Designing a minibinder against a Pseudomonas histidine kinase

The target is a Pseudomonas histidine kinase, or possibly one domain of it: MHQFQVLIHQPRPFHQIVLHQAFNAQGVYSVRLTEDMPGTLACLNQERPVDVLVLDHDMPISSAQSLFRHLATEGAAQALLFVGQGKGNGPDLAREARKLGLWVLDELPWPMSTVALGKALGRLPAPIG

The starting binder has 63 residues: ENYLFVFKLVINGKIFTILVAFDGENYRVTLLDKDGKILKTAIDKDMDAAFKIVYSEMYRLAQ

Folding the sequences together gives this model.
Amino acid sequence: MHQFQVLIHQPRPFHQIVLHQAFNAQGVYSVRLTEDMPGTLACLNQERPVDVLVLDHDMPISSAQSLFRHLATEGAAQALLFVGQGKGNGPDLAREARKLGLWVLDELPWPMSTVALGKALGRLPAPIG
Amino acid sequence: ENYLFVFKLVINGKIFTILVAFDGENYRVTLLDKDGKILKTAIDKDMDAAFKIVYSEMYRLAQ
């Protein structure tokens, strides 16, 4: 059993369920879900570690910047995974996170590939076990 | 019966299945336990609304 700790910030219930199943399919069962910023921050402020924080690549830039500053200051998550389209004529959230020294594990589009998720998780240090 | 989606999820060591069907007007989202017992059903024209009801119940039962 994998011991990775995952926190998912996703506003759409369908996307929450798809992501939850995808992590379970990779043997990751410690999965917490939040749909808003207060819930996400509450989870990040707990003593439980977060190995991967999964973010909606299409989230508002102002919300993302506030979260990134919190993460950079507190070191509350080891790595970020962006899911969604994100790019185009809008701001590049992954680039903004990297500018603050945050580790962006990967950027995965919808529809999300379980194989691509597995490859991304393979970049993390092996859990103790 | 034909389902649009079948999801298998684990929360706090408990196994759940979510079945999604569409009848041409409404989505029917059904939550099952590990033995196939129906725990909750939600029907809505908005799939995400039905999911939210079932997801909330799943989280409550997993506590």
């Amino acid at each position: 059993m994998h011991q990775f700790q995952v926190l998912i910030h996703q506003p759409r219930p369908f996307h929450q369920i798809v992501l939850h199943q995808a992590f379970n399919a990779q043997g990751v069962y410690s999965v917490r879900l939040t749909e808003d910023m207060p819930g996400t921050l509450a989870c990040l402020n707990q003593e439980r570690p977060v190995d991967v924080l999964v973010l909606d690549h299409d989230m508002p830039i102002s919300s993302a910047q506030s979260l990134f500053r919190h993460l950079a200051t507190e070191g509350a998550a080891q790595a970020l995974l962006f899911v969604g389209q994100g790019k185009g004529n809008g701001p590049d959230l992954a680039r903004e996170a990297r500018k603050l020294g945050l580790w962006v594990l990967d950027e995965l589009p919808w529809p999300m590939s379980t194989v691509a998720l597995g490859k991304a998780l393979g970049r993390l240090p092996a859990p103790i076990g | 019966e034909n389902y649009l989606f079948v999801f298998k999820l684990v929360i706090n060591g408990k196994i759940f299945t979510i079945l999604v069907a569409f009848d041409g007007e409404n989505y029917r989202v059904t939550l099952l336990d590990k033995d196939g017992k129906i725990l909750k059903t939600a029907i809505d024209k908005d799939m995400d609304a039905a999911f939210k009801i079932v997801y909330s119940e799943m989280y409550r039962l997993a506590q």

The site centers on a helical stretch of the target bearing Pro13, Phe14, Gln16, Ile17, Val18, His20, Gln21 and Asn24. Around it lie target Val31 and Leu33 in strands, and Arg12, Tyr29 and Glu35 in loops. The starting binder meets this surface with its first strand, from Phe5 to Ile11, and with Met47, Asp48, Phe51 and Tyr55 of its helix.

Every structure and binding outcome described here is computed rather than measured. Each variant makes substitutions in the parent sequence, meaning the best binder so far.

1. Problem: Do Val10His, Asp48Glu and Tyr55Leu sacrifice binding strength? Solution: No, predicted strength is about preserved, and the parent sequence stays. On the first strand, His10 keeps valine's backbone hydrogen bonds to target His20 and Asn24. In the helix, Glu48 retains the salt bridge to target Arg12, while Leu55 trades target Leu33 for Pro13. Contacts elsewhere are both gained and lost, and may balance out.

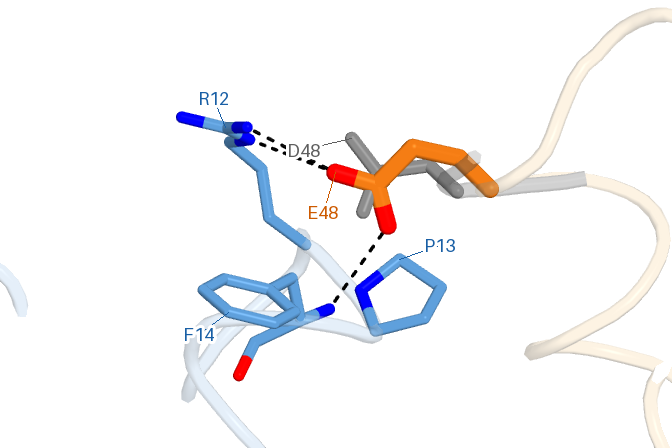
Asp48Glu is shown with the old side chain in gray, the new one in orange, and target Arg12, Pro13 and Phe14 in blue. Throughout, dashed lines are the polar contacts of just the one model drawn; the text counts only contacts that most of the models share.

2. Problem: Do Val10Ile, Ala49Lys and Phe51Ala help or hurt? Solution: They help greatly in the prediction, and this variant becomes the parent sequence. Ile10 keeps valine's contacts, and helix position 49 has no steady target partner before or after. Phe51 lies against target Phe14 and Ile17, whereas Ala51 only grazes that patch, and binder Ile18 on the second strand now reaches Ile17. Removing the ring may let the target helix settle closer, although no substitution is tested alone.

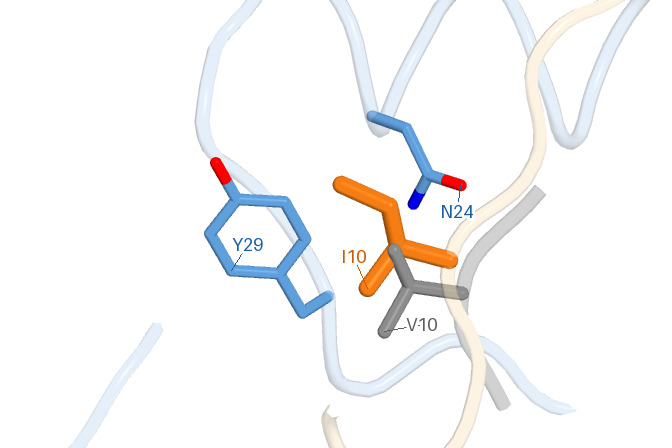
Val10Ile is shown with target Asn24 and Tyr29.

3. Problem: In which direction do Leu9Met, Met47Ala and Asp48Ala push binding? Solution: Steeply downward, as modelled. Met9 adds a contact with target Ile17 and Ala47 still touches target Phe14, but Ala48 gives up both the salt bridge to target Arg12 and the hydrogen bond to the Phe14 backbone. Binder Phe5 also loses hold of Phe14. The missing carboxylate is a plausible cause, with thinner nonpolar packing perhaps adding to the cost.

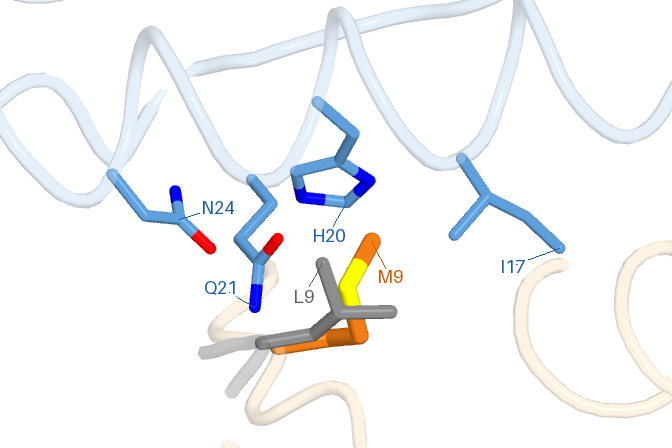
Leu9Met is shown with target Ile17, His20, Gln21 and Asn24.

4. Problem: Do Phe7Tyr and Met47Trp sacrifice binding strength? Solution: Yes, predicted strength is sacrificed. Strand residue 7 still lies among target Phe14, Ile17, Val18 and Gln21, and helix residue 47 still meets Phe14, so the contacts do not explain the loss. An awkwardly buried hydroxyl or crowding by tryptophan are both possibilities.

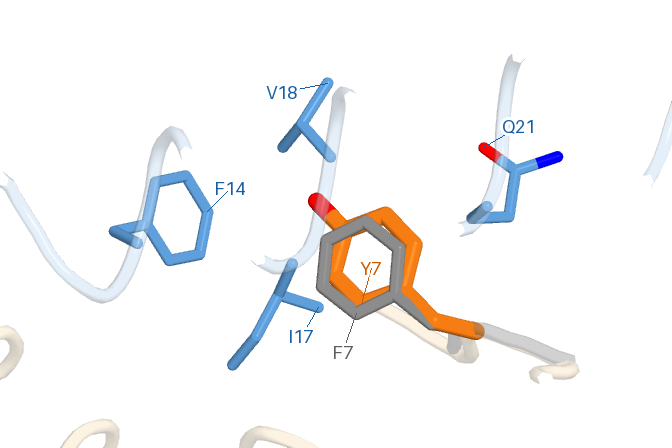
Phe7Tyr is shown with target Phe14, Ile17, Val18 and Gln21.

5. Problem: Do Thr30Glu, Asp48Glu and Tyr59Lys help or hurt? Solution: Neither, by the prediction. Position 30, on the third strand, makes no lasting target contact, and Glu48 preserves the bonds to target Arg12 and the Phe14 backbone. Lys59 drops tyrosine's contacts with target His20 and Leu33, and binder Lys52 loses its salt bridge to target Glu35. These outlying interactions appear dispensable here.

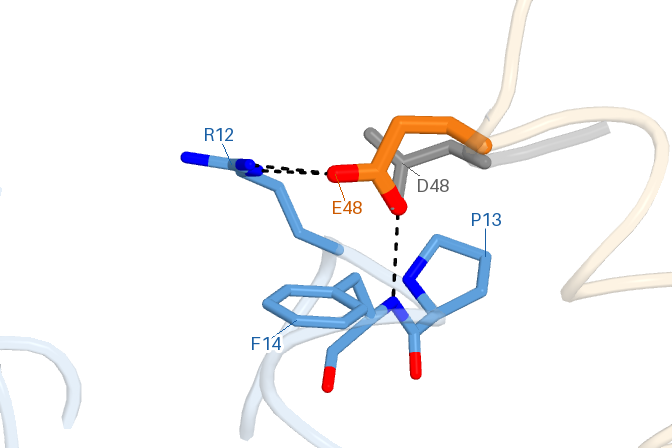
Asp48Glu is shown with target Arg12, Pro13 and Phe14.

6. Problem: In which direction do Leu9Val and Ala51Val push binding? Solution: Downward, as computed. Leu9 spans target His20 and Gln21, but the shorter valine reaches only His20. Val51 rests against target Pro13 and Ile17, which alanine merely brushes. Lost reach on the strand could be responsible, as could renewed bulk on the helix, since an extra contact need not mean a better fit.

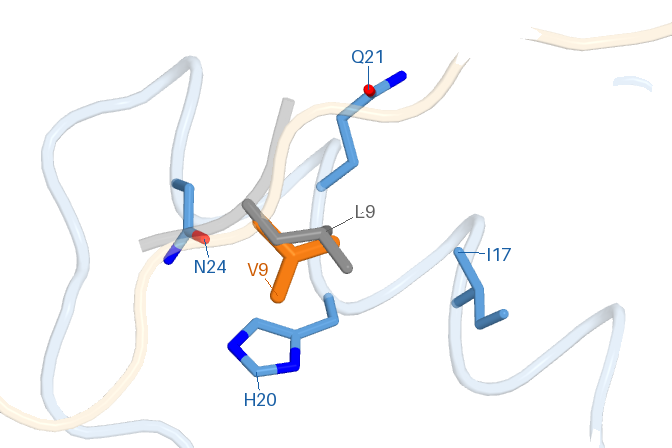
Leu9Val is shown with target Ile17, His20, Gln21 and Asn24.

7. Problem: Do Lys8Leu and Lys52Thr sacrifice binding strength? Solution: Yes, binding is predicted to weaken. Strand position 8 only skims the target with either side chain. Thr52 stays against target Pro13 but cannot form lysine's salt bridge to target Glu35. That bridge disappears without clear cost in variant 5, so its loss alone is an incomplete explanation. Threonine's poorer fit to a helix may contribute.

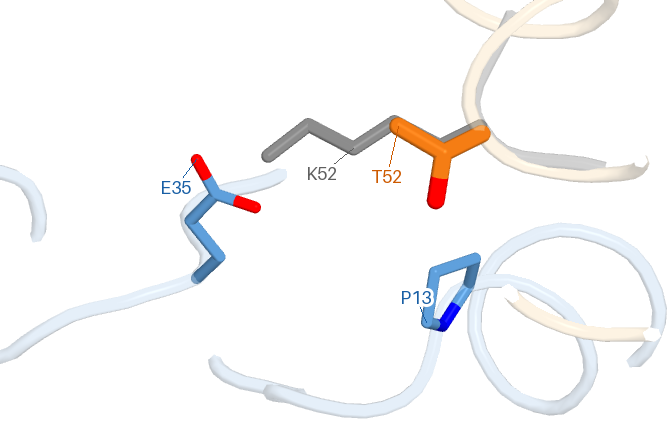
Lys52Thr is shown with target Pro13 and Glu35.

8. Problem: Do Phe7Ile, Ala51Leu and Met58Leu help or hurt? Solution: They hurt predicted binding badly. Ile7 keeps target Ile17 and Gln21 but no longer reaches Phe14 and Val18. Leu51 occupies the patch that Phe51 covers in the starting binder, and Leu58 loses a faint touch on target His20. The likely trouble is too little reach at position 7 combined with too much bulk at 51, though their shares cannot be separated.

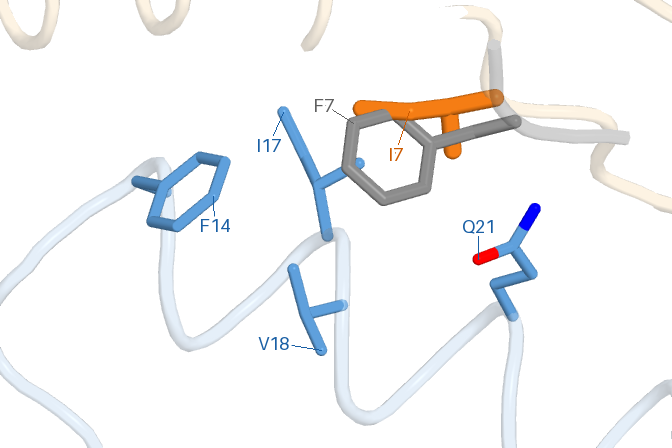
Phe7Ile is shown with target Phe14, Ile17, Val18 and Gln21.

9. Problem: In which direction do Asp48Thr, Lys52Phe and Tyr55Arg push binding? Solution: Far downward in the prediction, which cannot place the binder reliably. In the parent sequence, Asp48 and Lys52 pair with target Arg12 and Glu35, while Tyr55 lies against target Gln16, Ile17, His20 and Leu33 and hydrogen bonds to His20. The new contacts are unknown, but replacing all three residues plausibly strips the binder helix of much of its grip.

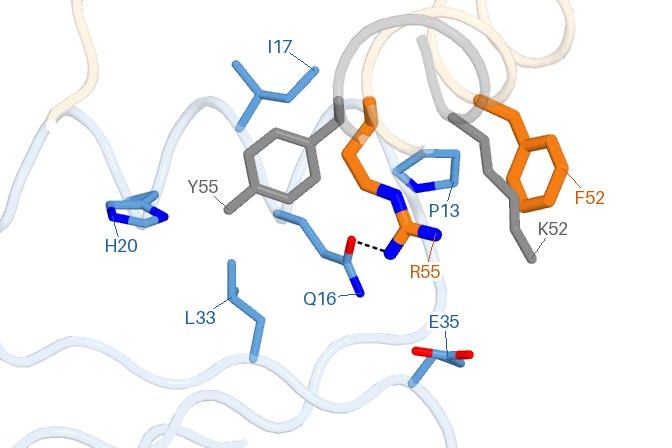
Tyr55Arg and Lys52Phe are shown with target Pro13, Gln16, Ile17, His20, Leu33 and Glu35.

10. Problem: Do Ile18Met and Asp48Asn sacrifice binding strength? Solution: Yes, a great deal of predicted strength is lost. Met18 still meets target Ile17. Asn48 has nearly the shape of aspartate and keeps the hydrogen bond to the target Phe14 backbone, but it is neutral and loses target Arg12. Because glutamate is tolerated in variants 1 and 5, negative charge seems to be what matters, although Met18 may share the blame.

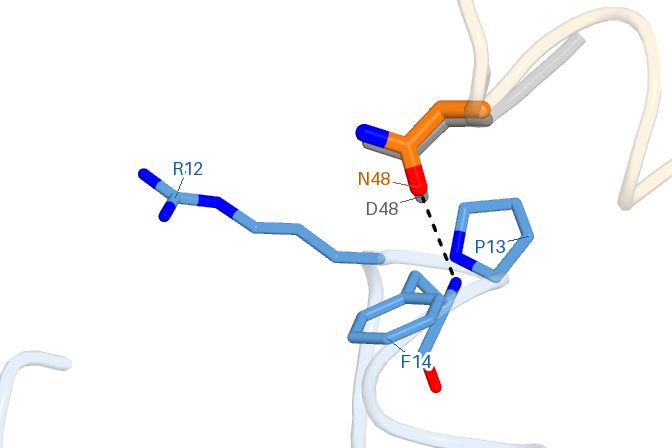
Asp48Asn is shown with target Arg12, Pro13 and Phe14.

11. Problem: Do Ile10Val and Ile11Glu help or hurt? Solution: They help, as modelled, and this variant becomes the parent sequence. Position 10 returns to valine with the same backbone bonds and the same contact with target Tyr29. Glu11 rests against target His20, as isoleucine does, so the contacts offer no clear explanation. An acidic side chain may suit the neighboring histidine better, but no new bond appears and the two substitutions are not tested separately.

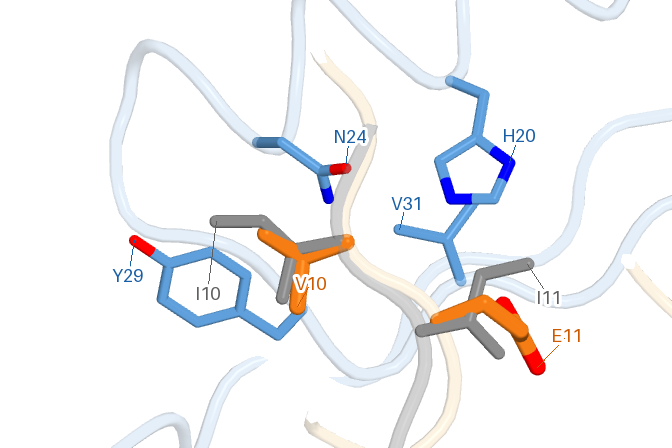
Ile10Val and Ile11Glu are shown with target His20, Asn24, Tyr29 and Val31.

12. Problem: In which direction do Leu9Val and Asp48Pro push binding? Solution: Sharply downward, with no trustworthy arrangement predicted for the complex. Proline removes the carboxylate that engages target Arg12 and the Phe14 backbone, and it restricts the binder's own backbone. Valine shortens the side chain that spans target His20 and Gln21. Both changes echo earlier losses, and both may contribute.

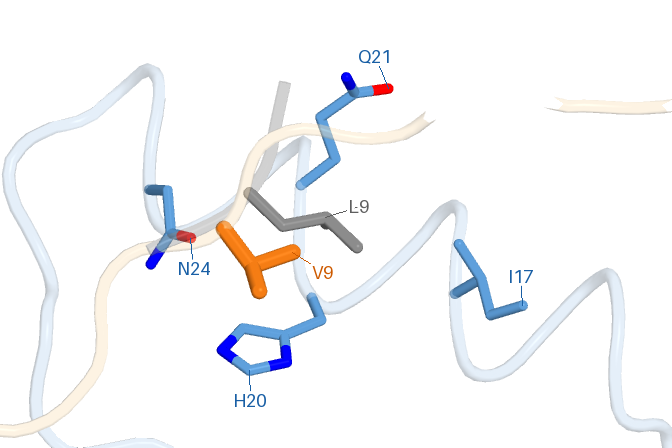
Leu9Val is shown with target Ile17, His20, Gln21 and Asn24.

13. Problem: Do Phe5Tyr, Asp48Glu and Ser56Arg sacrifice binding strength? Solution: No, computed strength is roughly preserved. Tyr5 keeps an aromatic ring against target Phe14, and Glu48 again pairs with target Arg12. Arg56 forms a salt bridge to target Glu35 while binder Lys52 loses its own, which may be an even exchange. Binder Ala51 also slips away from target Pro13.

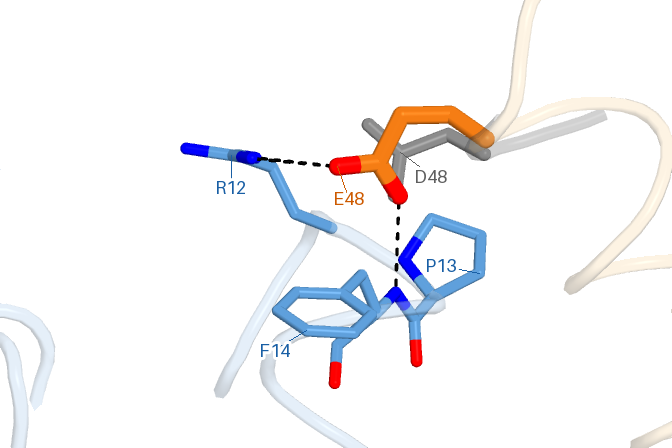
Asp48Glu is shown with target Arg12, Pro13 and Phe14.

14. Problem: Do Phe7Met, Lys8Arg and Ala51Ser help or hurt? Solution: Neither, as predicted. Unlike isoleucine, the long, flexible Met7 retains target Phe14, Ile17, Val18 and Gln21, suggesting that coverage matters more than a ring. Arg8, like lysine, only brushes target Gln21. Ser51 remains small while touching target Phe14 as well as Pro13.

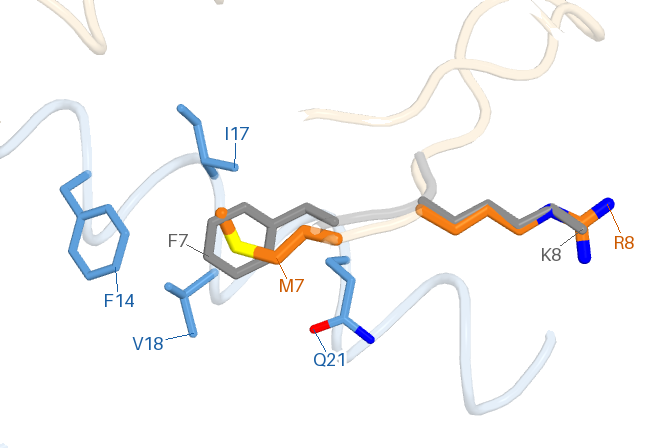
Phe7Met and Lys8Arg are shown with target Phe14, Ile17, Val18 and Gln21.

15. Problem: In which direction do Phe5Tyr, Val10Phe and Asp23Glu push binding? Solution: Nowhere much; predicted binding stays put. Tyr5 keeps target Phe14, and loop position 23 has no steady partner on the target. Phe10 adds side-chain contact with target Asn24 while retaining the backbone bonds to His20 and Asn24. Those bonds require no particular side chain, which may explain the tolerance.

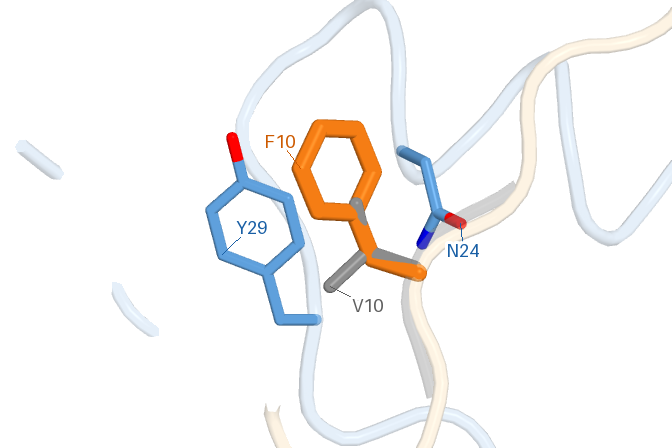
Val10Phe is shown with target Asn24 and Tyr29.

16. Problem: Do Ala51Ser and Tyr59Leu sacrifice binding strength? Solution: No, modelled strength holds about level. Ser51 again adds target Phe14 to its contact with Pro13, and binder Leu9 gains target Ile17, without evident benefit. Helix position 59 has no persistent target contact in this parent sequence or in the variant, so there is probably little to lose.

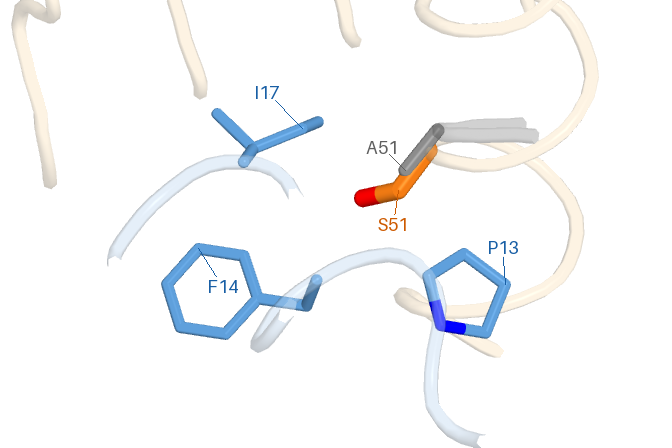
Ala51Ser is shown with target Pro13, Phe14 and Ile17.

17. Problem: Do Val10Arg and Met47Phe help or hurt? Solution: They hurt, according to the prediction. Arg10 keeps valine's contacts and Phe47 still meets target Phe14. Nearby, however, binder Asp48 lies less snugly against target Arg12, and binder Ala51 loses target Pro13, while binder Lys8 gains a backbone hydrogen bond to target Gln21. Taken with variant 4, this hints that an aromatic residue at 47 disturbs the fit, though Arg10 cannot be cleared.

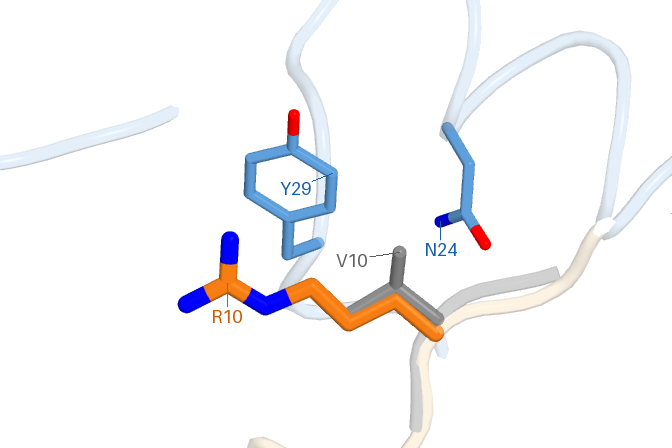
Val10Arg is shown with target Asn24 and Tyr29.

18. Problem: In which direction do Phe7Trp, Ile18Met and Met47Val push binding? Solution: Nowhere; computed binding stays about where it is. Trp7 covers the same target residues as phenylalanine, Met18 keeps target Ile17, and Val47 keeps target Phe14. Binder Leu9 gains Ile17 as binder Tyr55 loses target Leu33. These nonpolar positions seem to accept some reshaping, and the tolerance of Met18 points toward Asp48Asn as the main cost in variant 10.

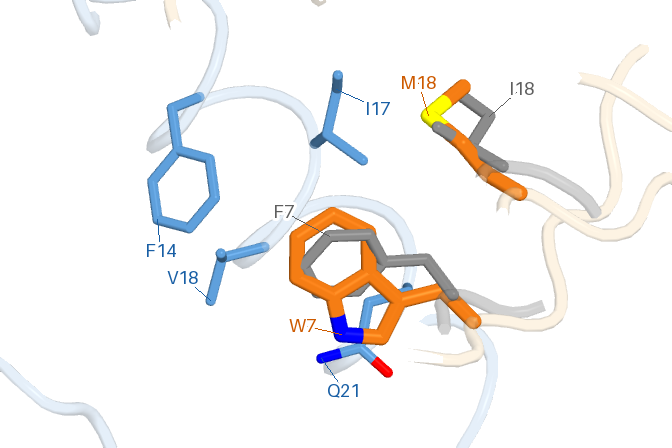
Phe7Trp and Ile18Met are shown with target Phe14, Ile17, Val18 and Gln21.

The best design overall is variant 11: ENYLFVFKLVENGKIFTILVAFDGENYRVTLLDKDGKILKTAIDKDMDKAAKIVYSEMYRLAQ

It differs from the start by Ile11Glu, Ala49Lys and Phe51Ala, ranks far above it in predicted binding, and has a confidently modelled interface.

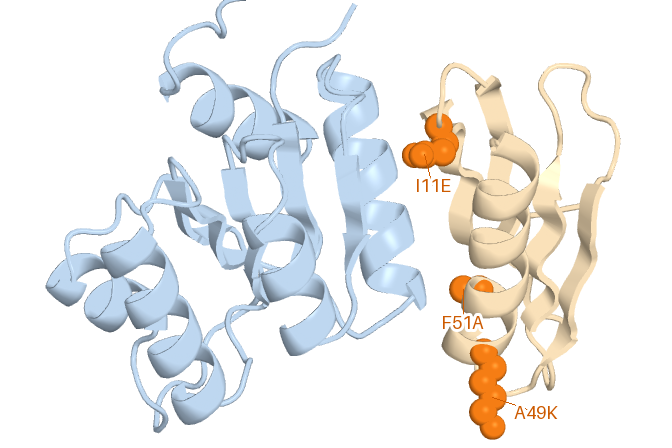
The whole final complex is shown with the target in pale blue, the binder in pale orange, and the side chains that differ from the start as orange spheres.

What does this target want from a binder? On the binder helix, the predictions most consistently favor an acid at 48, either aspartate or glutamate, to engage target Arg12 and the Phe14 backbone. They favor a small residue at 51, alanine or serine, and a nonaromatic, nonpolar one at 47, methionine or valine, beside target Phe14. The best design also keeps Lys52 near target Pro13 and Glu35, and Tyr55 across target Ile17 and His20, although leucine at 55 is tolerated in a variant of the starting binder.

On the binder strands, the predictions favor a nonpolar side chain at 7 that reaches target Phe14 and Val18, such as phenylalanine, methionine or tryptophan. Around it belong an aromatic ring at 5, leucine at 9, and isoleucine or methionine at 18. Position 10 appears to work mainly through its backbone bonds, and valine there with glutamate at 11 is the favored pairing near target His20.

The predictions argue against removing the charge at 48, putting bulk at 51, placing an aromatic ring at 47, and using short, branched side chains at 7 or 9. Each of these preferences is inferred from substitutions made in combination.